A tryptophan on one of the target's strands is the landmark of this site, with a helix to one side and glycine-rich loops nearby. The target is a type II toxin-antitoxin system HicA family toxin from unclassified Cyanobacteriota, and the binder is a 118-residue nanobody. All structures and binding effects here were predicted, not measured.

Target: MPNLKRSKLLGWLGRQPDVWVEHKGGKHPDLVHVGHGADERRMVLPSHNRSDAYPIGIIQELAQLLGIEDWHKLPEFVRNKVVLHAVG

Starting nanobody: QVQLQESGGGLVQAGGSLRLSCAASGTIFSLLVMGWYRQAPGKERELVAGISDGGKTHYADSVKSRFTISRDNAKNTVYLQMNSLKPEDTAVYYCAAYYQDDTDDVYWGQGTQVTVSS

Backbone model:
């Protein structure tokens, strides 16, 4: 599993059309918002980690939230700065 | 280094409007992701609206269609237009900013009070 750094992931998420990262800094967890209005879906990204990498379960949950069928593609999309076309 | 100064708060009757401004200094403004948060007494600070460095916007459900966030990069200023105000909108409103490619630091203004009377 490729190592997916928080700063790379948050930067990539912030550039997706229907995604908003609620980022307060400090020890606050990040909150990922996908979609708009009543259909908006949300996910918490843990703020504390002994490494810069997120657990596989977090990557899988995030891929599902973004409509990415194969979660193994998520690190590749981040690395290659892929812009998803309209999520959910 | 990044400094944020809110203005435009005050007392307004329910159904009225206010426009908040947040002037930024000490940076290249076009690189900032900007947001408005609010905090009512005894409650946690909550996101109201955000605007990315590229102009993408996001709104909390409670303010959608009533509030509009915008930015003017020439004036280094982000705005929150608040229409159809309700007593529940009463809070201190804070401007926040961070760089999209450096999310370790978030910069905050001092806050501006908005009070909506019935």
């Amino acid at each position: 599993m490729p190592n997916l750094k928080r700063s790379k992931l948050l930067g990539w998420l912030g550039r997706q059309p229907d995604v908003w990262v609620e980022h307060k800094g400090g020890k606050h967890p990040d909150l990922v918002h996908v979609g708009h209005g009543a259909d908006e879906r949300r996910m918490v990204l843990p703020s504390h980690n002994r490494s810069d990498a997120y657990p596989i379960g977090i990557i899988q949950e995030l891929a599902q939230l973004l409509g990415i069928e194969d979660w193994h593609k998520l690190p590749e999309f981040v690395r290659n700065k892929v812009v998803l076309h309209a999520v959910g | 280094q990044v400094q944020l100064q809110e203005s435009g708060g005050g007392l307004v009757q329910a159904g009225g409007s206010l426009r908040l401004s947040c002037a930024a200094s000490g940076t290249i403004f076009s690189l900032l992701v900007m947001g408005w948060y609010r905090q009512a007494p005894g409650k946690e600070r909550e996101l109201v609206a955000g605007i990315s460095d590229g102009g993408k916007t996001h709104y909390a459900d409670s303010v959608k269609s009533r509030f509009t966030i915008s930015r003017d990069n020439a004036k280094n200023t982000v705005y929150l237009q608040m229409n159809s105000l309700k007593p529940e909108d009463t809070a201190v409103y804070y401007c926040a900013a961070y760089y999209q490619d450096d999310t370790d630091d978030v910069y905050w203004g001092q806050g501006t009070q908005v009070t909506v009377s019935s």

Numbering runs sequentially along each chain, without an antibody scheme. At the start, the binder's V33, K56 and H58 surrounded that tryptophan, W20. Its framework residues Y37, R45, L47 and W108 covered target E22 and K24, while CDR3 stretched from the target's helix across to H23 and G25.

Once K56F/Y98Q/T103N/D104Y was made, the predicted interaction was badly undermined. The mutant had no reliable pose, so only the old contacts can be read. Binder K56 had hydrogen bonded to the backbone of target G14, Q16 and V19, Y98 and T103 had lain against target H23, and D104 had paired with target R6. Any of these mutations could have contributed.

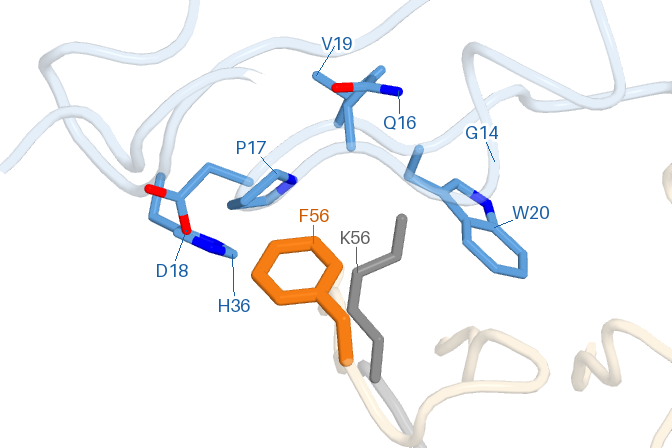
K56F beside target G14, Q16, V19 and W20, with the old side chain gray, the new one orange and target residues blue. Only one of the repeated predictions is pictured each time, with dashes for its possible hydrogen bonds; the text counts only contacts that most of the models share.

The S52F/K56W/D101W/T103Q mutant was predicted to be a far worse binder than the parent sequence. It could not be placed confidently either. The lysine was again gone, as was the charge that let binder D101 pair with target R15, and the new aromatic rings may have been hard to accommodate.

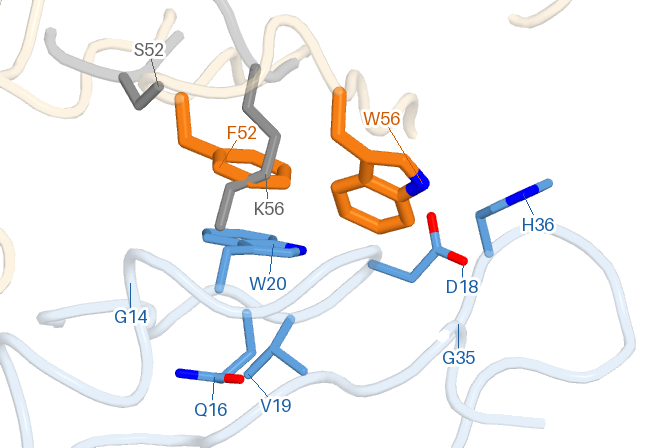
K56W and S52F near target G14, Q16, V19 and W20.

After D102G, the binder was expected to bind tighter, and this became the parent sequence. The CDR3 aspartate had made no lasting contact, and the glycine only grazed target R6, L10 and H23, while binder T103 left H23. The contacts hardly explain the gain, though glycine may have let the loop settle more comfortably.

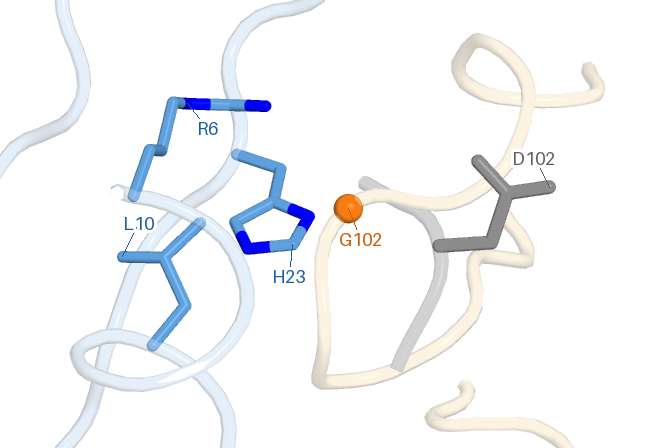
D102G near target R6, L10 and H23, with the old binder laid onto the new pose.

Q100I left the binder about as potent as the parent sequence in the prediction, and was not kept. The CDR3 glutamine had hydrogen bonded to the backbone of target L10 and rested on G14. Isoleucine lay along G11, G14 and R15, and this broader packing on the helix perhaps offset the missing bond and the contacts lost elsewhere.

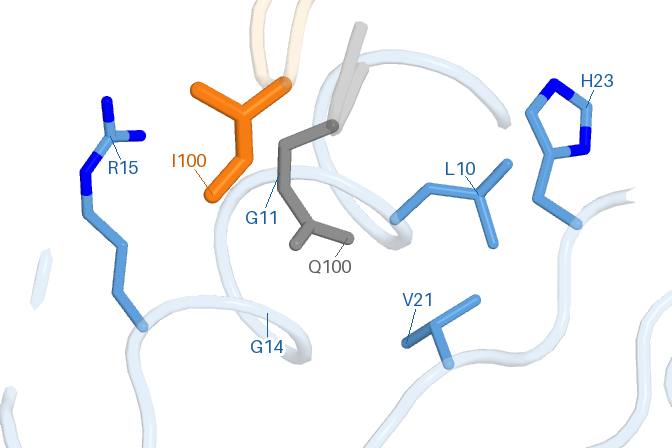
Q100I beside target L10, G11, G14 and R15.

Against the parent sequence, D105V lost heavily on predicted affinity. This CDR3 aspartate had sat against target G25 and hydrogen bonded to the backbone of G26, whereas the mutant had no trustworthy pose. A glycine loop leaves its backbone exposed, and a valine side chain cannot hydrogen bond to it, which plausibly explains the loss.

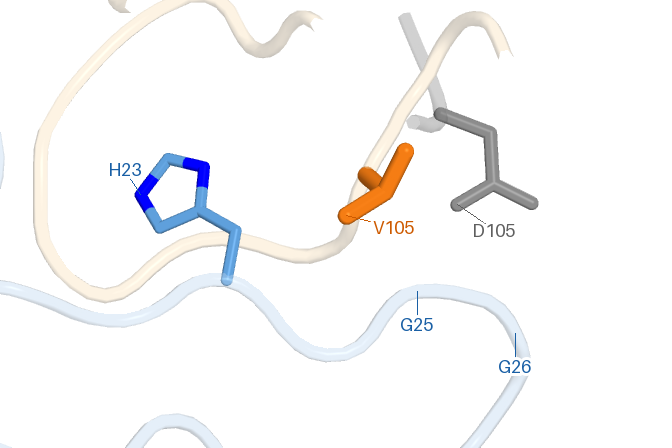
D105V near target H23, G25 and G26, with the mutant laid onto the earlier design's pose.

In the Q100E mutant, the binder's modelled hold was much weaker. Glutamate lost the bond to target L10 and merely brushed G11 and G14. It has glutamine's shape but cannot donate a hydrogen bond to a backbone carbonyl. Since isoleucine was tolerated, the likely trouble was a negative charge with no compensating packing.

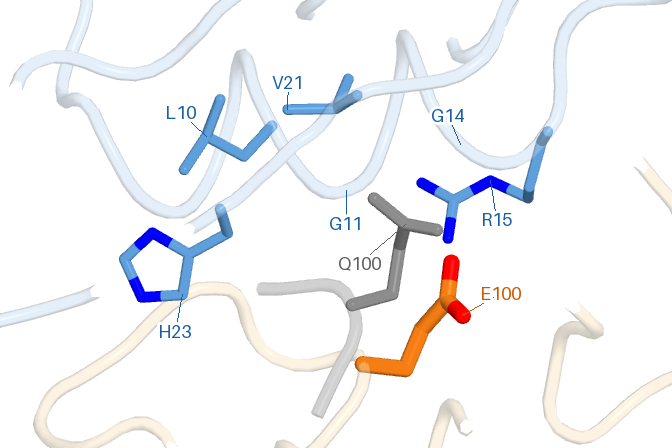
Q100E beside target L10, G11 and G14.

Once D53R was made, the computed interaction was weakened. The CDR2 aspartate had formed a salt bridge with target R15, and arginine found no steady partner. Reversing the charge presumably turned an attraction into a repulsion.

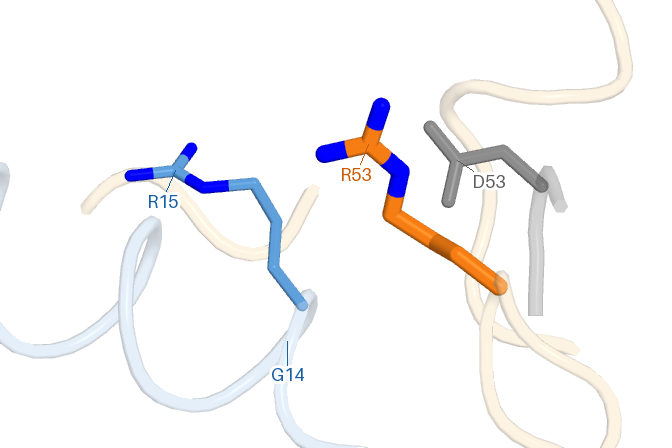
D53R near target G14 and R15.

The S52T/Y99R/D101M/G102L mutant was a far worse predicted binder than the parent sequence. Threonine met target W20 as serine had, but none of the new CDR3 residues engaged the target. Binder D101's contact with target S7 disappeared, as did Q100's bond to L10. That suggests a disturbed CDR3, without singling out a mutation.

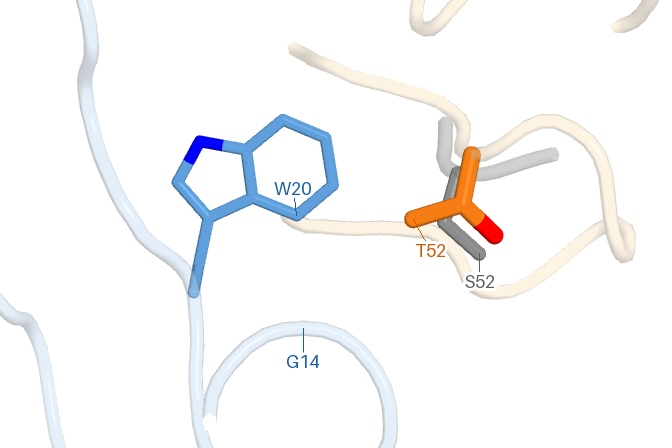
S52T beside target G14 and W20.

After K56F alone, the binder was expected to bind far more loosely. No dependable pose emerged, so losing this CDR2 lysine was damaging by itself. Its ammonium group suits the backbone carbonyls of target G14, Q16 and V19, where the helix ends and turns toward the strand. A phenyl ring might still touch W20, but could not supply those bonds.

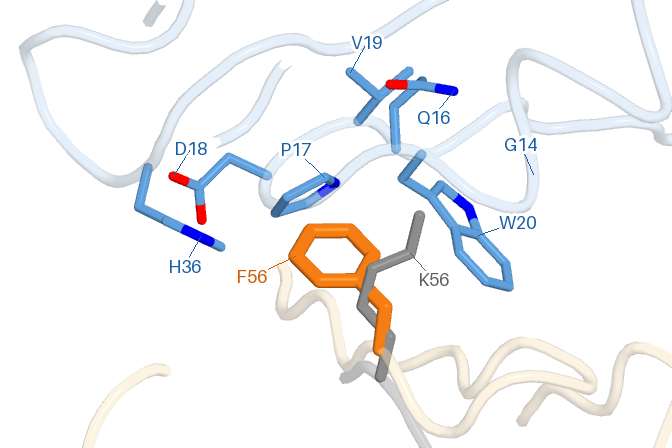
K56F near target G14, Q16, V19 and W20.

S52N made the binder more potent in the prediction, and was carried forward. Asparagine preserved serine's packing against target W20 and added a hydrogen bond to the backbone of G14. Its slightly longer polar side chain apparently let CDR2 bridge strand and helix.

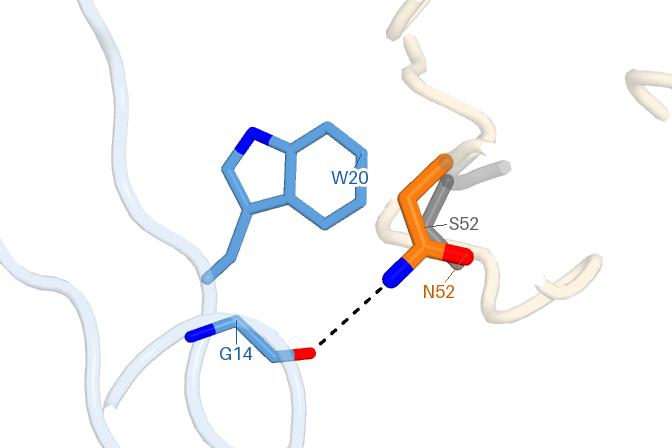
S52N beside target G14 and W20.

Against this new parent sequence, I51L roughly tied on predicted affinity and was not retained. Both side chains at this CDR2 position only skimmed target W20, so the conservative swap had little to alter.

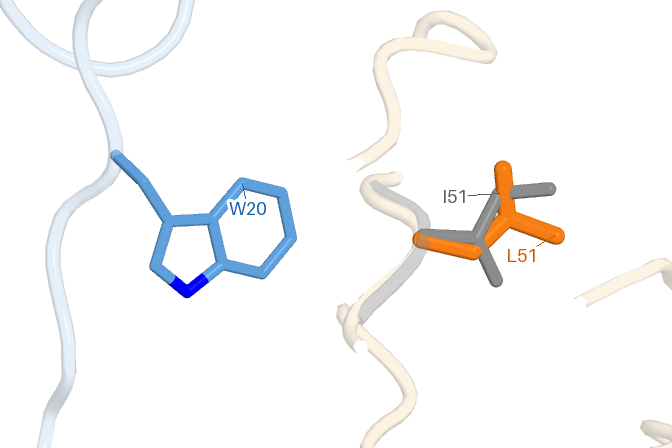
I51L near target W20.

In the N52S/Y59L/Q100D/G102N mutant, the computed hold was much weaker. The bonds from binder N52 and Q100 to the target helix vanished, the pose shifted, and Y98 lost its bond to the backbone of target V21. New contacts with target H23 and K24 did not compensate. The acid at position 100 recalls Q100E, though its share cannot be separated.

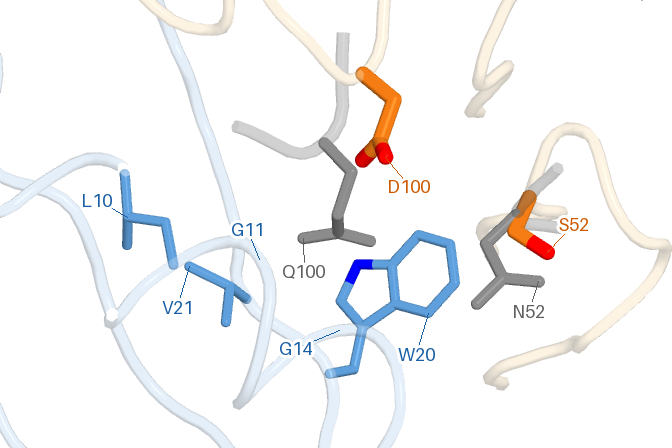
Q100D and N52S near target L10, G14 and W20.

Once Y98W was made, the predicted interaction was undermined. The CDR3 tyrosine had leaned on target H23 while hydrogen bonding to the backbone of V21. Tryptophan touched both W20 and H23 but lost that bond, and binder Y37 came away from target E22. A larger ring seemed a poor exchange for those polar contacts.

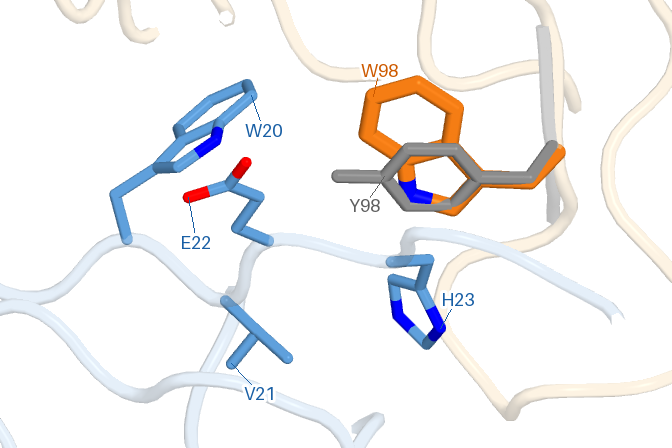
Y98W beside target W20, V21, E22 and H23.

The Y59H/Y98F/D101Y/D105N mutant was modelled as a far worse binder than the parent sequence. Binder F98 stayed on target H23 without bonding to V21, and N105 no longer held G25 and G26. Binder Y101 met target G11 instead of S7, while position 59 remained peripheral. The lost backbone bonds are plausible causes, but the mutations came together.

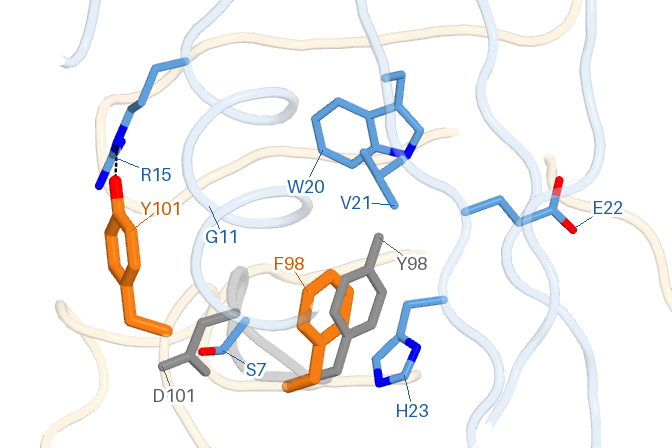
D101Y and Y98F near target S7, G11, V21 and H23.

After G50V, the binder was expected to bind much more loosely. The CDR2 glycine had scarcely touched target W20. Valine pressed against it, as did binder L47, but V33 lost W20 and Y37 lost target E22. Glycine probably left the room that the indole needed to seat properly.

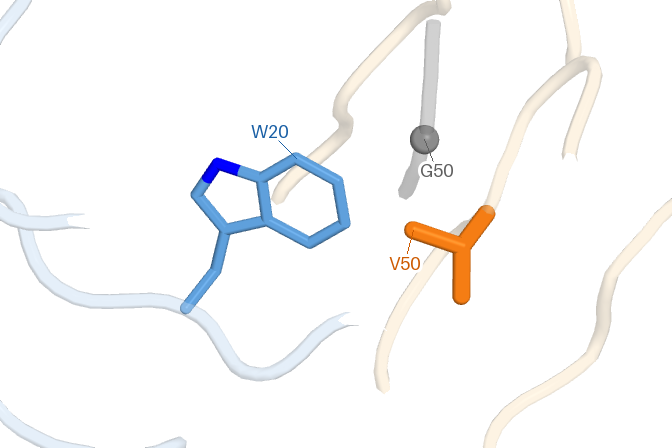
G50V beside target W20.

N52S/Q100L/G102D/T103D rendered the binder far less potent in the prediction. There were new contacts: binder D103 engaged target R6 and S7, L100 reached R15, and D101 formed a salt bridge with R15. However, the bonds to target L10, G14 and E22 from binder Q100, N52 and Y37 were gone. The mutant also reversed both earlier gains, which may have outweighed anything added.

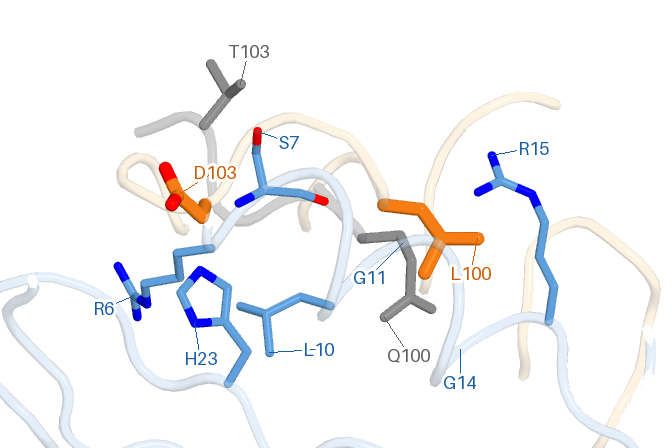
Q100L and T103D near target R6, S7, G14 and R15.

Against the parent sequence, Y98F alone lost on predicted affinity. The ring still lay on target H23, but without the hydroxyl it made no bond to V21. Binder Y37 and N52 also lost their bonds to target E22 and G14. Taken with Y98W, this argues that the hydroxyl mattered beyond aromatic packing.

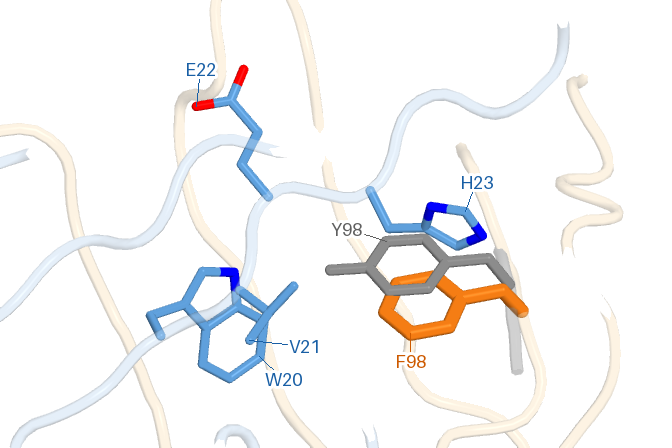
Y98F beside target V21, E22 and H23.

In the M34Y/Y99F/D104A/V106T mutant, the predicted hold was stronger, and all four mutations were kept. Binder V106 had rested on target H23 and G25, whereas threonine hydrogen bonded to the backbone of H23 and lay against K24. Framework Y37 and R45 also engaged K24, and K56 regained W20. The new Y34, F99 and A104 made little or no contact, so the threonine hydroxyl is a tempting explanation, but no mutant isolated it.

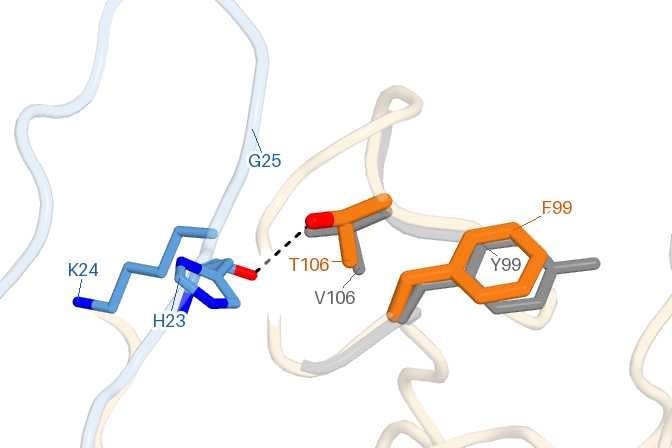
V106T and Y99F near target H23, K24 and G25.

That mutant was the best design overall, carrying M34Y/S52N/Y99F/D102G/D104A/V106T, and was predicted to bind far better than the start. In its confidently modelled interface, binder G102 made a backbone hydrogen bond to target R6, and N52 still touched W20, although its bond to G14 was no longer seen.

Final nanobody: QVQLQESGGGLVQAGGSLRLSCAASGTIFSLLVYGWYRQAPGKERELVAGINDGGKTHYADSVKSRFTISRDNAKNTVYLQMNSLKPEDTAVYYCAAYFQDGTADTYWGQGTQVTVSS

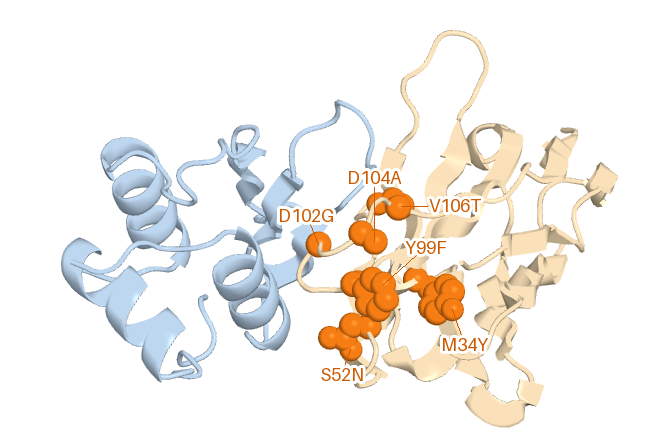
The whole final complex, with the target pale blue, the binder pale orange and side chains that differ from the start as orange spheres.

For this target, the predictions favor a binder that hydrogen bonds to exposed backbone while cradling W20. That means lysine at binder position 56 for the end of the helix, tyrosine at 98 for target V21, and aspartate at 105 for the glycine loop. Position 100 suits glutamine or isoleucine, and 53 suits an aspartate facing target R15. Around W20 they favor binder V33, N52 and H58, with glycine at 50 leaving space, while the framework covers target E22 and K24. Glycine is preferred at 102 and, less certainly, threonine at 106. They disfavor an aromatic at 56, an acid at 100, arginine at 53, bulk at 50, valine at 105 and loss of the hydroxyl at 98.